The target is 3-deoxy-8-phosphooctulonate synthase from soybean (Glycine max), and the sequence used here may cover only part of the enzyme.

Target sequence: MDPSAALLFNHLKGADPFFLLAGPNVIESEEHILRMAKNIKTIASEVGIPLVFKSSFDKANRTSSKSFRGPGMVEGLKILEKVKIAYDIPIVTDVHESIQCEAVGRVADIIQIPAFLCRQTDLLVAAAKTGKIINIKKGQFCAPSVMTNSAEKVRLAGNPNVMVCERGTMFGYSELVATILRFSVRE

Starting design, a 90-residue minibinder: DDRFVVVPVRDLEAIRGEDVAIAVEVDLDPDEQRLRLRVPPVNFDPRRVVLAVTIPADVDGDDLDDLAGDGRLWRKVRRLYRALRRLLRQ

Folding the sequences together gives this model.
């Protein structure tokens, strides 16, 4: 377990009223990322909330296989590390395969599990073994209780610094959507 | 279509104990002029329904006020949204 991960985790849990996970959805270039990180840091400071800078080195779920997906892991991690050093802010990025987790863990403070992979045991365990904070994005096709199982996989792998990202249940993909109200079921 | 299942409140409580953190997630796409904010419910109660709102970049400030209350959380969300919208337009 990484002691600095536990300190950051507790800091984020104490954020009032929330903390911010923000950034461009994909790394487009070093210049773009540094500019966005600087501006977003300024905004977060003005609003008075902690920031974790978020960007993906590979947006693996793009519509077309020919669409720009990012600079790849090696170059993306170099760029994210520059942001971390230049602006002294925590970094979060996605992993897509278990083999990526060790390299990502050397740079990122939070390793994020993509929503479509939120139940993938080998990925969750590999991410957990880095000792970093693990953020599991709930698939919108899943009930919230599914995330109990995913978080437990991380904990059983020896990493207590796990959070889950509730994103609602989604029926419209190009629309403004309020998540469906849920009712308790009597037992 | 049964792709989605109503979850009993007890299952929701199992994942929201001491490990729940409150975060606002923002995705920026300057090329498509898109801003997505994801905000958890204003008054979190694990036995009630969770609301997550995705706010497109073209949402008017007045429309944002219609979606939100007057609490401290939503005042900060509105400040954040307006500042990020300005950044996206640059």
């Amino acid at each position: 377990m990484d002691p600095s991960a536990a300190l950051l985790f507790n800091h984020l849990k104490g954020a009032d009223p929330f903390f911010l996970l923000a950034g461009p959805n994909v790394i487009e270039s070093e210049e773009h990322i540094l500019r966005m990180a600087k501006n977003i840091k300024t905004i977060a400071s003005e609003v008075g909330i902690p920031l974790v800078f978020k960007s993906s080195f590979d947006k693996a779920n793009r519509t077309s296989s020919k669409s720009f997906r990012g600079p790849g892991m090696v170059e993306g991690l170099k760029i994210l590390e520059k942001v971390k050093i230049a602006y002294d802010i925590p970094i979060v990025t996605d992993v897509h395969e278990s083999i990526q987790c060790e390299a990502v863990g050397r740079v990122a403070d939070i390793i994020q599990i993509p929503a479509f992979l939120c139940r993938q045991t080998d990925l969750l365990v590999a991410a957990a073994k880095t000792g970093k904070i693990i953020n599991i994005k709930k698939g919108q096709f899943c009930a919230p209780s599914v995330m109990t199982n995913s978080a437990e996989k991380v904990r059983l792998a020896g990493n207590p610094n796990v959070m889950v990202c509730e994103r609602g249940t989604m029926f419209g993909y190009s629309e403004l959507v309020a998540t469906i109200l849920r009712f308790s079921v009597r037992e | 279509d049964d792709r989605f299942v109503v979850v009993p409140v007890r299952d929701l409580e199992a994942i929201r104990g001491e490990d729940v953190a409150i975060a606002v997630e923002v995705d920026l796409d300057p090329d498509e002029q898109r801003l997505r904010l994801r905000v958890p419910p204003v008054n979190f109660d694990p036995r009630r329904v969770v609301l997550a709102v995705t706010i497109p970049a073209d949402v008017d400030g007045d429309d944002l006020d219609d979606l939100a209350g007057d609490g401290r959380l939503w005042r900060k969300v509105r400040r954040l949204y307006r500042a990020l919208r300005r950044l996206l337009r640059q």

The site centers on a target strand running from Phe19 to Gly23, flanked by a loop carrying Pro17 and Phe18 and a helix carrying Met36, Ile40, Ile43 and Val47. The starting binder pairs its second strand with the target strand through backbone hydrogen bonds and lays its third helix over the neighboring hydrophobic side chains. All structures and binding outcomes described here are computed predictions, not measurements.

## Round 1: Pro30Ala and Arg38Pro

Binder Pro30, in a loop, grazes target His32, while Arg38, in the third strand, sits near the similarly charged target Arg167. With both replaced, predicted affinity falls, and the starting design is retained. The variant has no reliably modeled placement. Proline lacks a backbone NH and may disrupt the strand, although the two replacements cannot be judged separately.

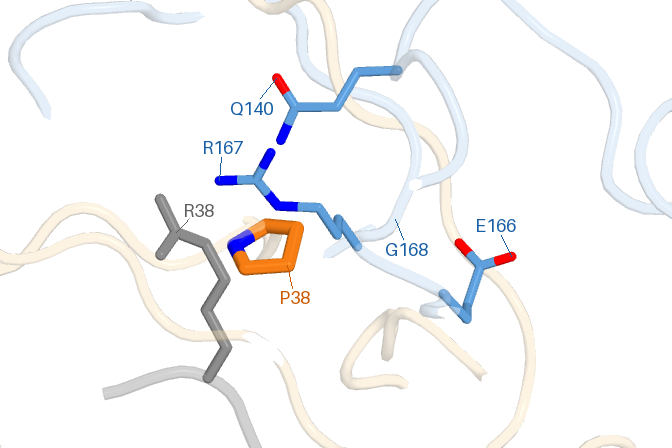
Arg38Pro, overlaid on the earlier pose near target Gln140, Glu166 and Arg167, with the old side chain gray, the new one orange and target residues blue. In every panel, a dashed line is a polar contact in that particular model; a bond that most other predictions lack is treated as absent in the text.

## Round 2: Pro56Tyr and Leu73Phe

Binder Pro56 lies in a loop without lasting target contact, and Leu73, in the third helix, rests against target Pro17 and Phe18. The variant outperforms the start in silico and becomes the best design so far. Tyr56 still finds no partner, Phe73 keeps both of leucine's, and the binder shifts, losing contact between its Val26 and target Ala22. An aromatic ring plausibly suits the proline and phenylalanine rings better, but its contribution is not isolated.

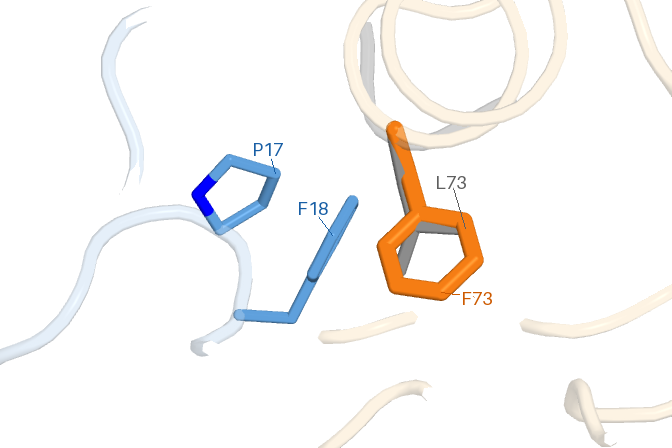
Leu73Phe beside target Pro17 and Phe18.

## Round 3: Val50Leu

Binder Val50 is a loop residue with no consistent hold on the target. Leucine leaves predicted affinity about level and is not kept. It only brushes target Lys13, while binder Leu51 loses contact with target Glu166.

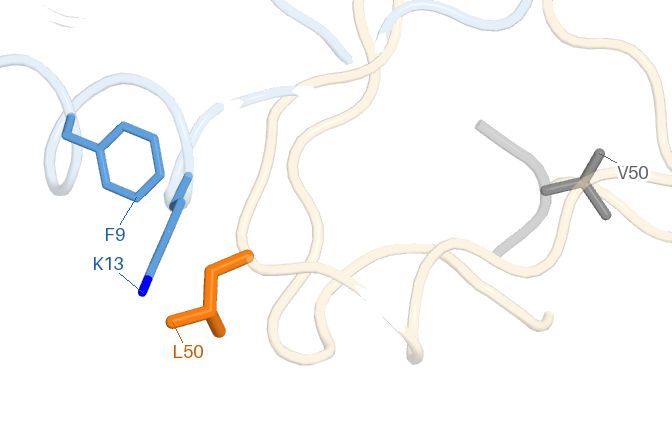
Val50Leu near target Phe9 and Lys13, with the old binder overlaid on the new pose.

## Round 4: Pro30Arg and Arg47Asp

Binder Pro30 now lightly touches target Glu28, and Arg47, in another loop, has no regular partner. Predicted affinity rises, and both replacements are carried forward. Arg30 forms a salt bridge with target Glu28 and leans against His32, though it also approaches the positive Arg35. Asp47 makes no stable contact at this stage. The new charge pair is a likely source of the gain, but either replacement could contribute.

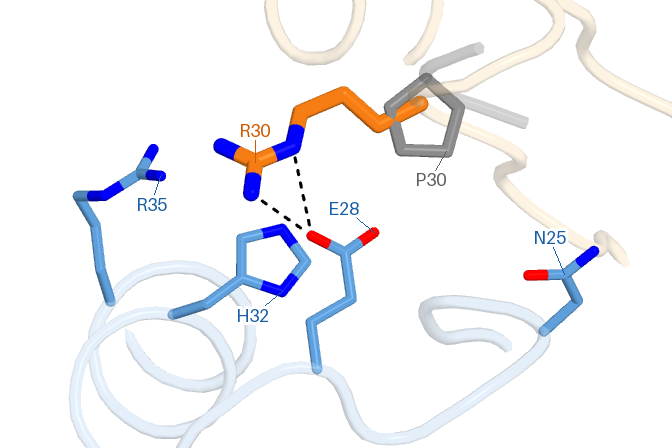
Pro30Arg among target Asn25, Glu28, His32 and Arg35.

## Round 5: Leu88Met

Binder Leu88, near the end of the third helix, does not engage the target. The methionine variant performs about equally in silico and is set aside. Met88 is also unengaged, which probably explains why the exchange matters little despite some rearranged contacts elsewhere.

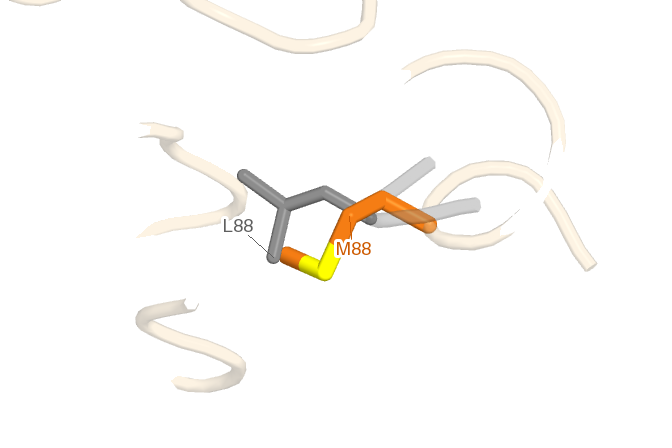
Leu88Met, with no target residue close enough to draw.

## Round 6: Val24Arg and Asp27Leu

Both positions lie in the binder's second strand. Val24 touches target Phe18 and forms backbone hydrogen bonds with Phe19 and Leu21, while Asp27 makes a salt bridge with target Lys54. Predicted affinity falls sharply, so the round 4 design stays. No dependable pose emerges. The pair puts a long, charged side chain at a hydrophobic contact and removes the charge facing Lys54, and either change could undermine the strand pairing.

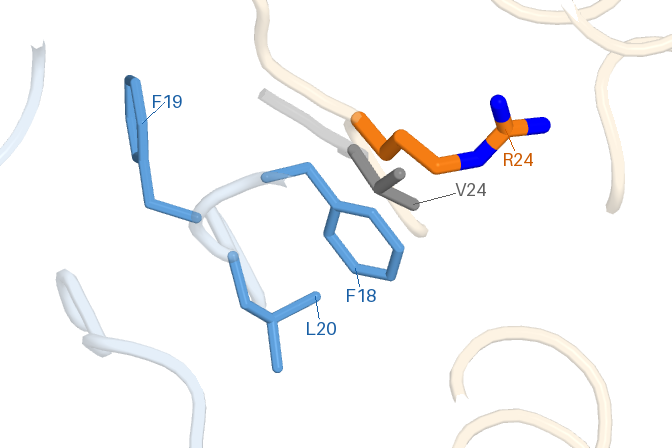
Val24Arg beside target Phe18, Phe19 and Leu20.

## Round 7: Ile22Trp

Binder Ile22, earlier in the same strand, lies against target Phe18 and shares a backbone hydrogen bond with Phe19. With tryptophan, predicted affinity is essentially unchanged, and the replacement is dropped. Trp22 preserves both interactions, suggesting that there is room for a large ring but little to gain from one.

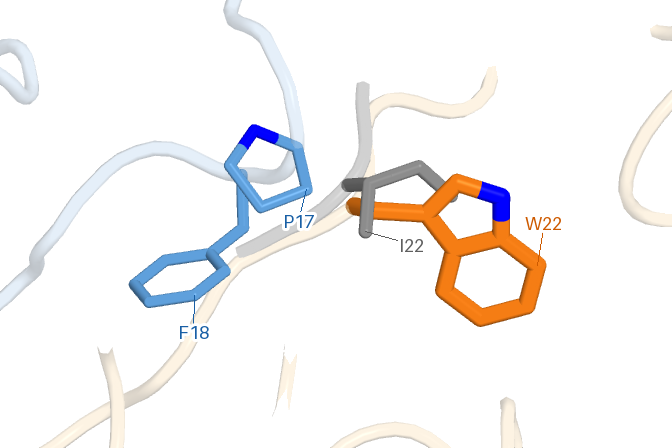
Ile22Trp next to target Pro17 and Phe18.

## Round 8: Thr54Val

Binder Thr54, in the fourth strand, makes glancing contact with target Arg167. Valine makes no appreciable difference in silico and is not adopted. Similar in shape to threonine, it skims target Glu166 instead, and the contact appears too marginal for the hydroxyl to matter.

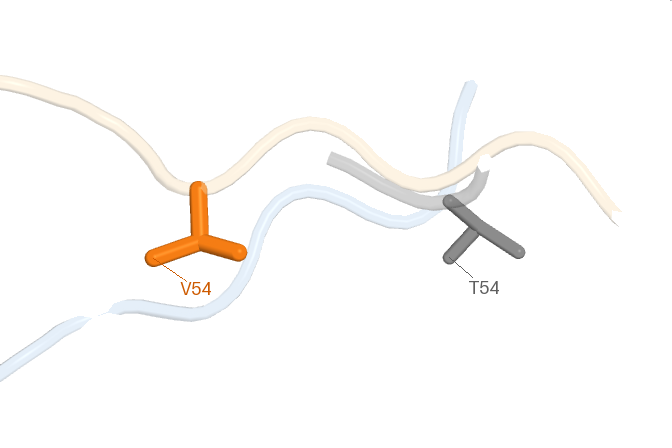
Thr54Val, with the old binder overlaid on the new pose and no target residue close enough to draw.

## Round 9: Arg3Ala and Glu18Pro

Binder Arg3 has no settled target contact, whereas loop residue Glu18 forms a salt bridge with target Arg155. Predicted affinity holds steady, and neither replacement is retained. As the binder repositions, Ala3 meets target Leu176, the Pro18 backbone accepts a hydrogen bond from target Lys13, and binder Ile15 reaches target Phe183. These gains may offset the lost salt bridge.

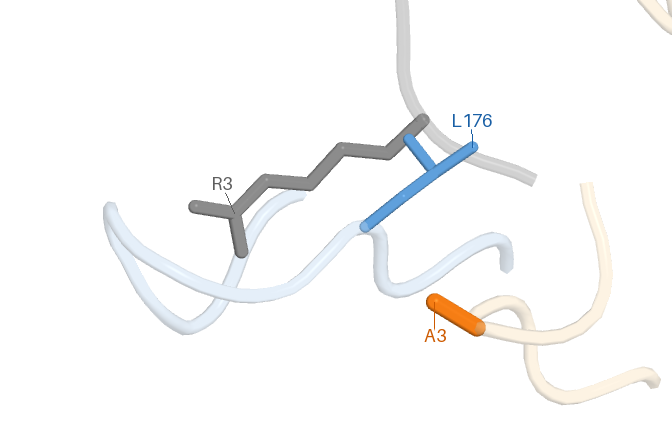
Arg3Ala near target Leu176, with the old binder overlaid on the new pose.

## Round 10: Ile22Lys

Binder Ile22 still has its side chain against target Phe18 and its backbone bonded to Phe19. The lysine variant outperforms the best design so far in silico and takes its place. Lys22 gives up the Phe18 contact, keeps the backbone pairing and hydrogen bonds to the backbone of target Ala15. In the adjusted pose, binder Asp19 gains a salt bridge with target Arg155 and a backbone bond with Val164. Since all three residues tried at position 22 preserve the pairing, lysine's advantage may come from its polar tip or from the accompanying shift.

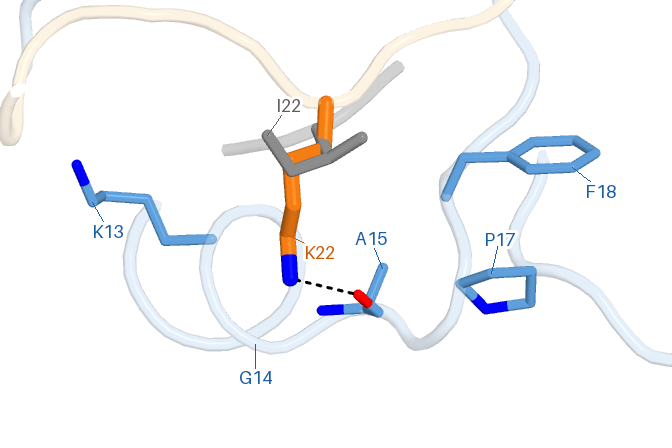
Ile22Lys near target Lys13, Ala15, Pro17 and Phe18.

## Round 11: Pro40Gln

Binder Pro40, in the third strand, has no persistent contact with the target. Glutamine raises predicted affinity, giving a new best design so far. Gln40 settles against target Cys165 and Arg167. The binder moves again, with its Asp19 trading target Arg155 for Lys13 and its Ala21 meeting Lys13 and Phe19. Glutamine's longer reach probably helps, and removing proline may also make the strand more regular.

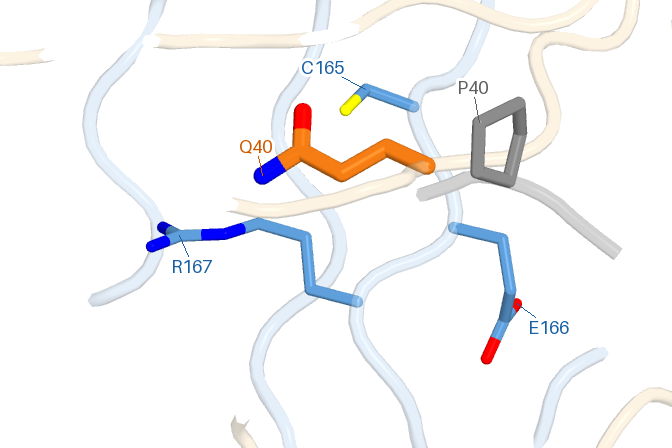
Pro40Gln alongside target Cys165, Glu166 and Arg167.

## Round 12: Glu18Pro and Ala83Leu

Binder Glu18 now only grazes target Lys13, and Ala83, in the third helix, contacts target Ile43. Predicted affinity neither rises nor falls appreciably, so the pair is left out. Pro18 and Leu83 keep the same partners, while binder Leu87 loses contact with target Ile40.

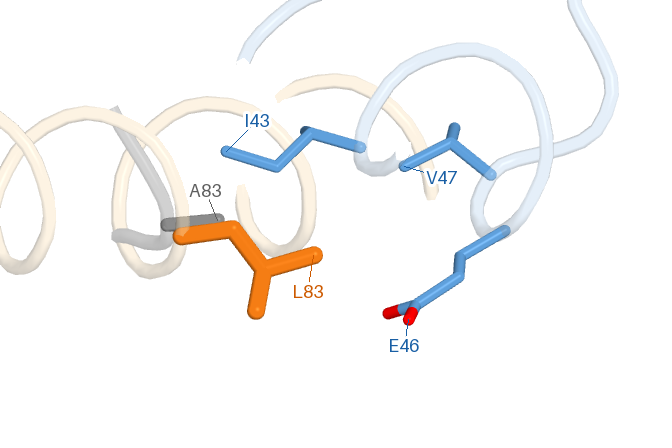
Ala83Leu facing target Ile43, Glu46 and Val47.

## Round 13: Ala83Leu

Here only binder Ala83, opposite target Ile43, is replaced. The variant matches the best design so far in silico without displacing it. Leu83 again meets Ile43, and binder Gln40 adds a hydrogen bond to target Arg167. Alanine apparently already supplies the useful contact at this helix position.

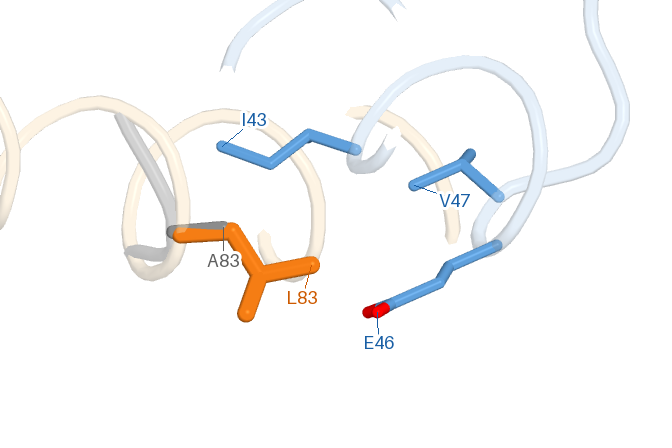
Ala83Leu as a single replacement, near target Ile43, Glu46 and Val47.

## Round 14: Asp27Met and Val50Leu

Binder Asp27 holds its salt bridge with target Lys54, and Val50 has by now come to rest on target Pro144 and Ser145. The variant underperforms by a wide margin in silico and is discarded. Met27 merely brushes target Gly23 and Asn25, Leu50 has only faint contact with Pro144 and Glu166, and the displaced binder loses the Asp19 and Ala21 contacts gained in round 11.

Both variants lacking Asp27 fare much worse, which suggests that its charge matters. Each carries a second replacement, however, and Val50Leu was neutral only before that position had a firm contact to lose.

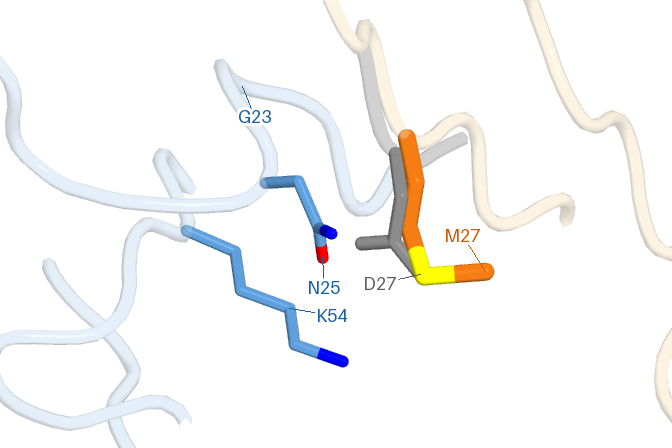
Asp27Met near target Gly23, Asn25 and Lys54.

## Round 15: Glu18Pro

Binder Glu18, at the fringe of target Lys13, is replaced on its own. Predicted affinity stays much the same, and glutamate is retained. Pro18 touches Lys13 just as lightly, so this side chain seems to contribute little.

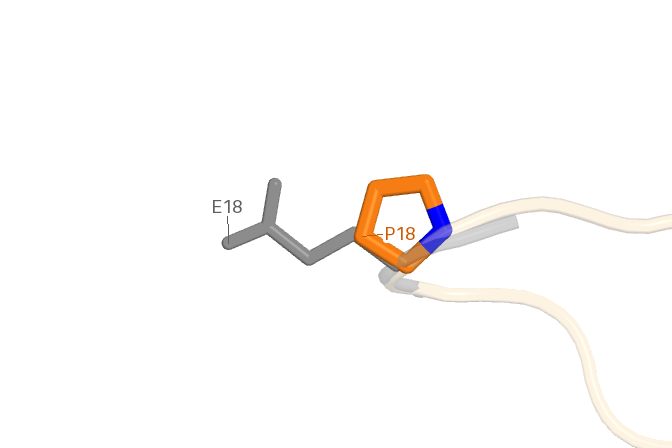
Glu18Pro, with no target residue close enough to draw.

## The final design and what the target favors

The best design overall comes from round 11 and carries Ile22Lys, Pro30Arg, Pro40Gln, Arg47Asp, Pro56Tyr and Leu73Phe. Its interface is modeled with confidence, and it far outperforms the start in silico.

Final sequence: DDRFVVVPVRDLEAIRGEDVAKAVEVDLDRDEQRLRLRVQPVNFDPDRVVLAVTIYADVDGDDLDDLAGDGRFWRKVRRLYRALRRLLRQ

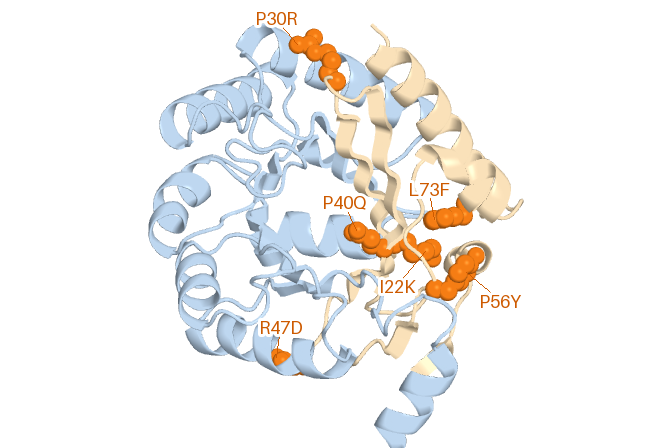
The final complex, with the target pale blue, the binder pale orange and side chains that differ from the start as orange spheres.

The predictions favor a binder that pairs with two target strands. Binder residues 22 to 28 form backbone hydrogen bonds along target Phe19 to Asn25, while Pro41 and Asn43 bond with target Glu166 and Val164. Lysine is the best residue tried at binder position 22, and glutamine is preferred to proline at 40.

Hydrophobic side chains cover the surface alongside. Binder Val24, Phe73, Val77 and Leu80 gather around target Phe18, and Ala83, Leu84 and Leu87 meet target Ile43. Binder Phe44 lies among target Phe9, Leu12, Phe19 and Met163, and Val50 against Pro144 and Ser145. Many of these positions are never varied, so their importance is inferred from the modeled contacts.

Complementary charges complete the interface: binder Glu25 and Asp27 with target Lys54, Arg30 with Glu28, Asp19 with Lys13, Asp47 with Arg155, and Arg72 with Asp16. Extra bulk at binder position 22 or 83 brings no predicted gain. The changes to avoid, with the caveat that each is seen only in a paired replacement, are proline at 38, arginine at 24 and a hydrophobic residue in place of Asp27.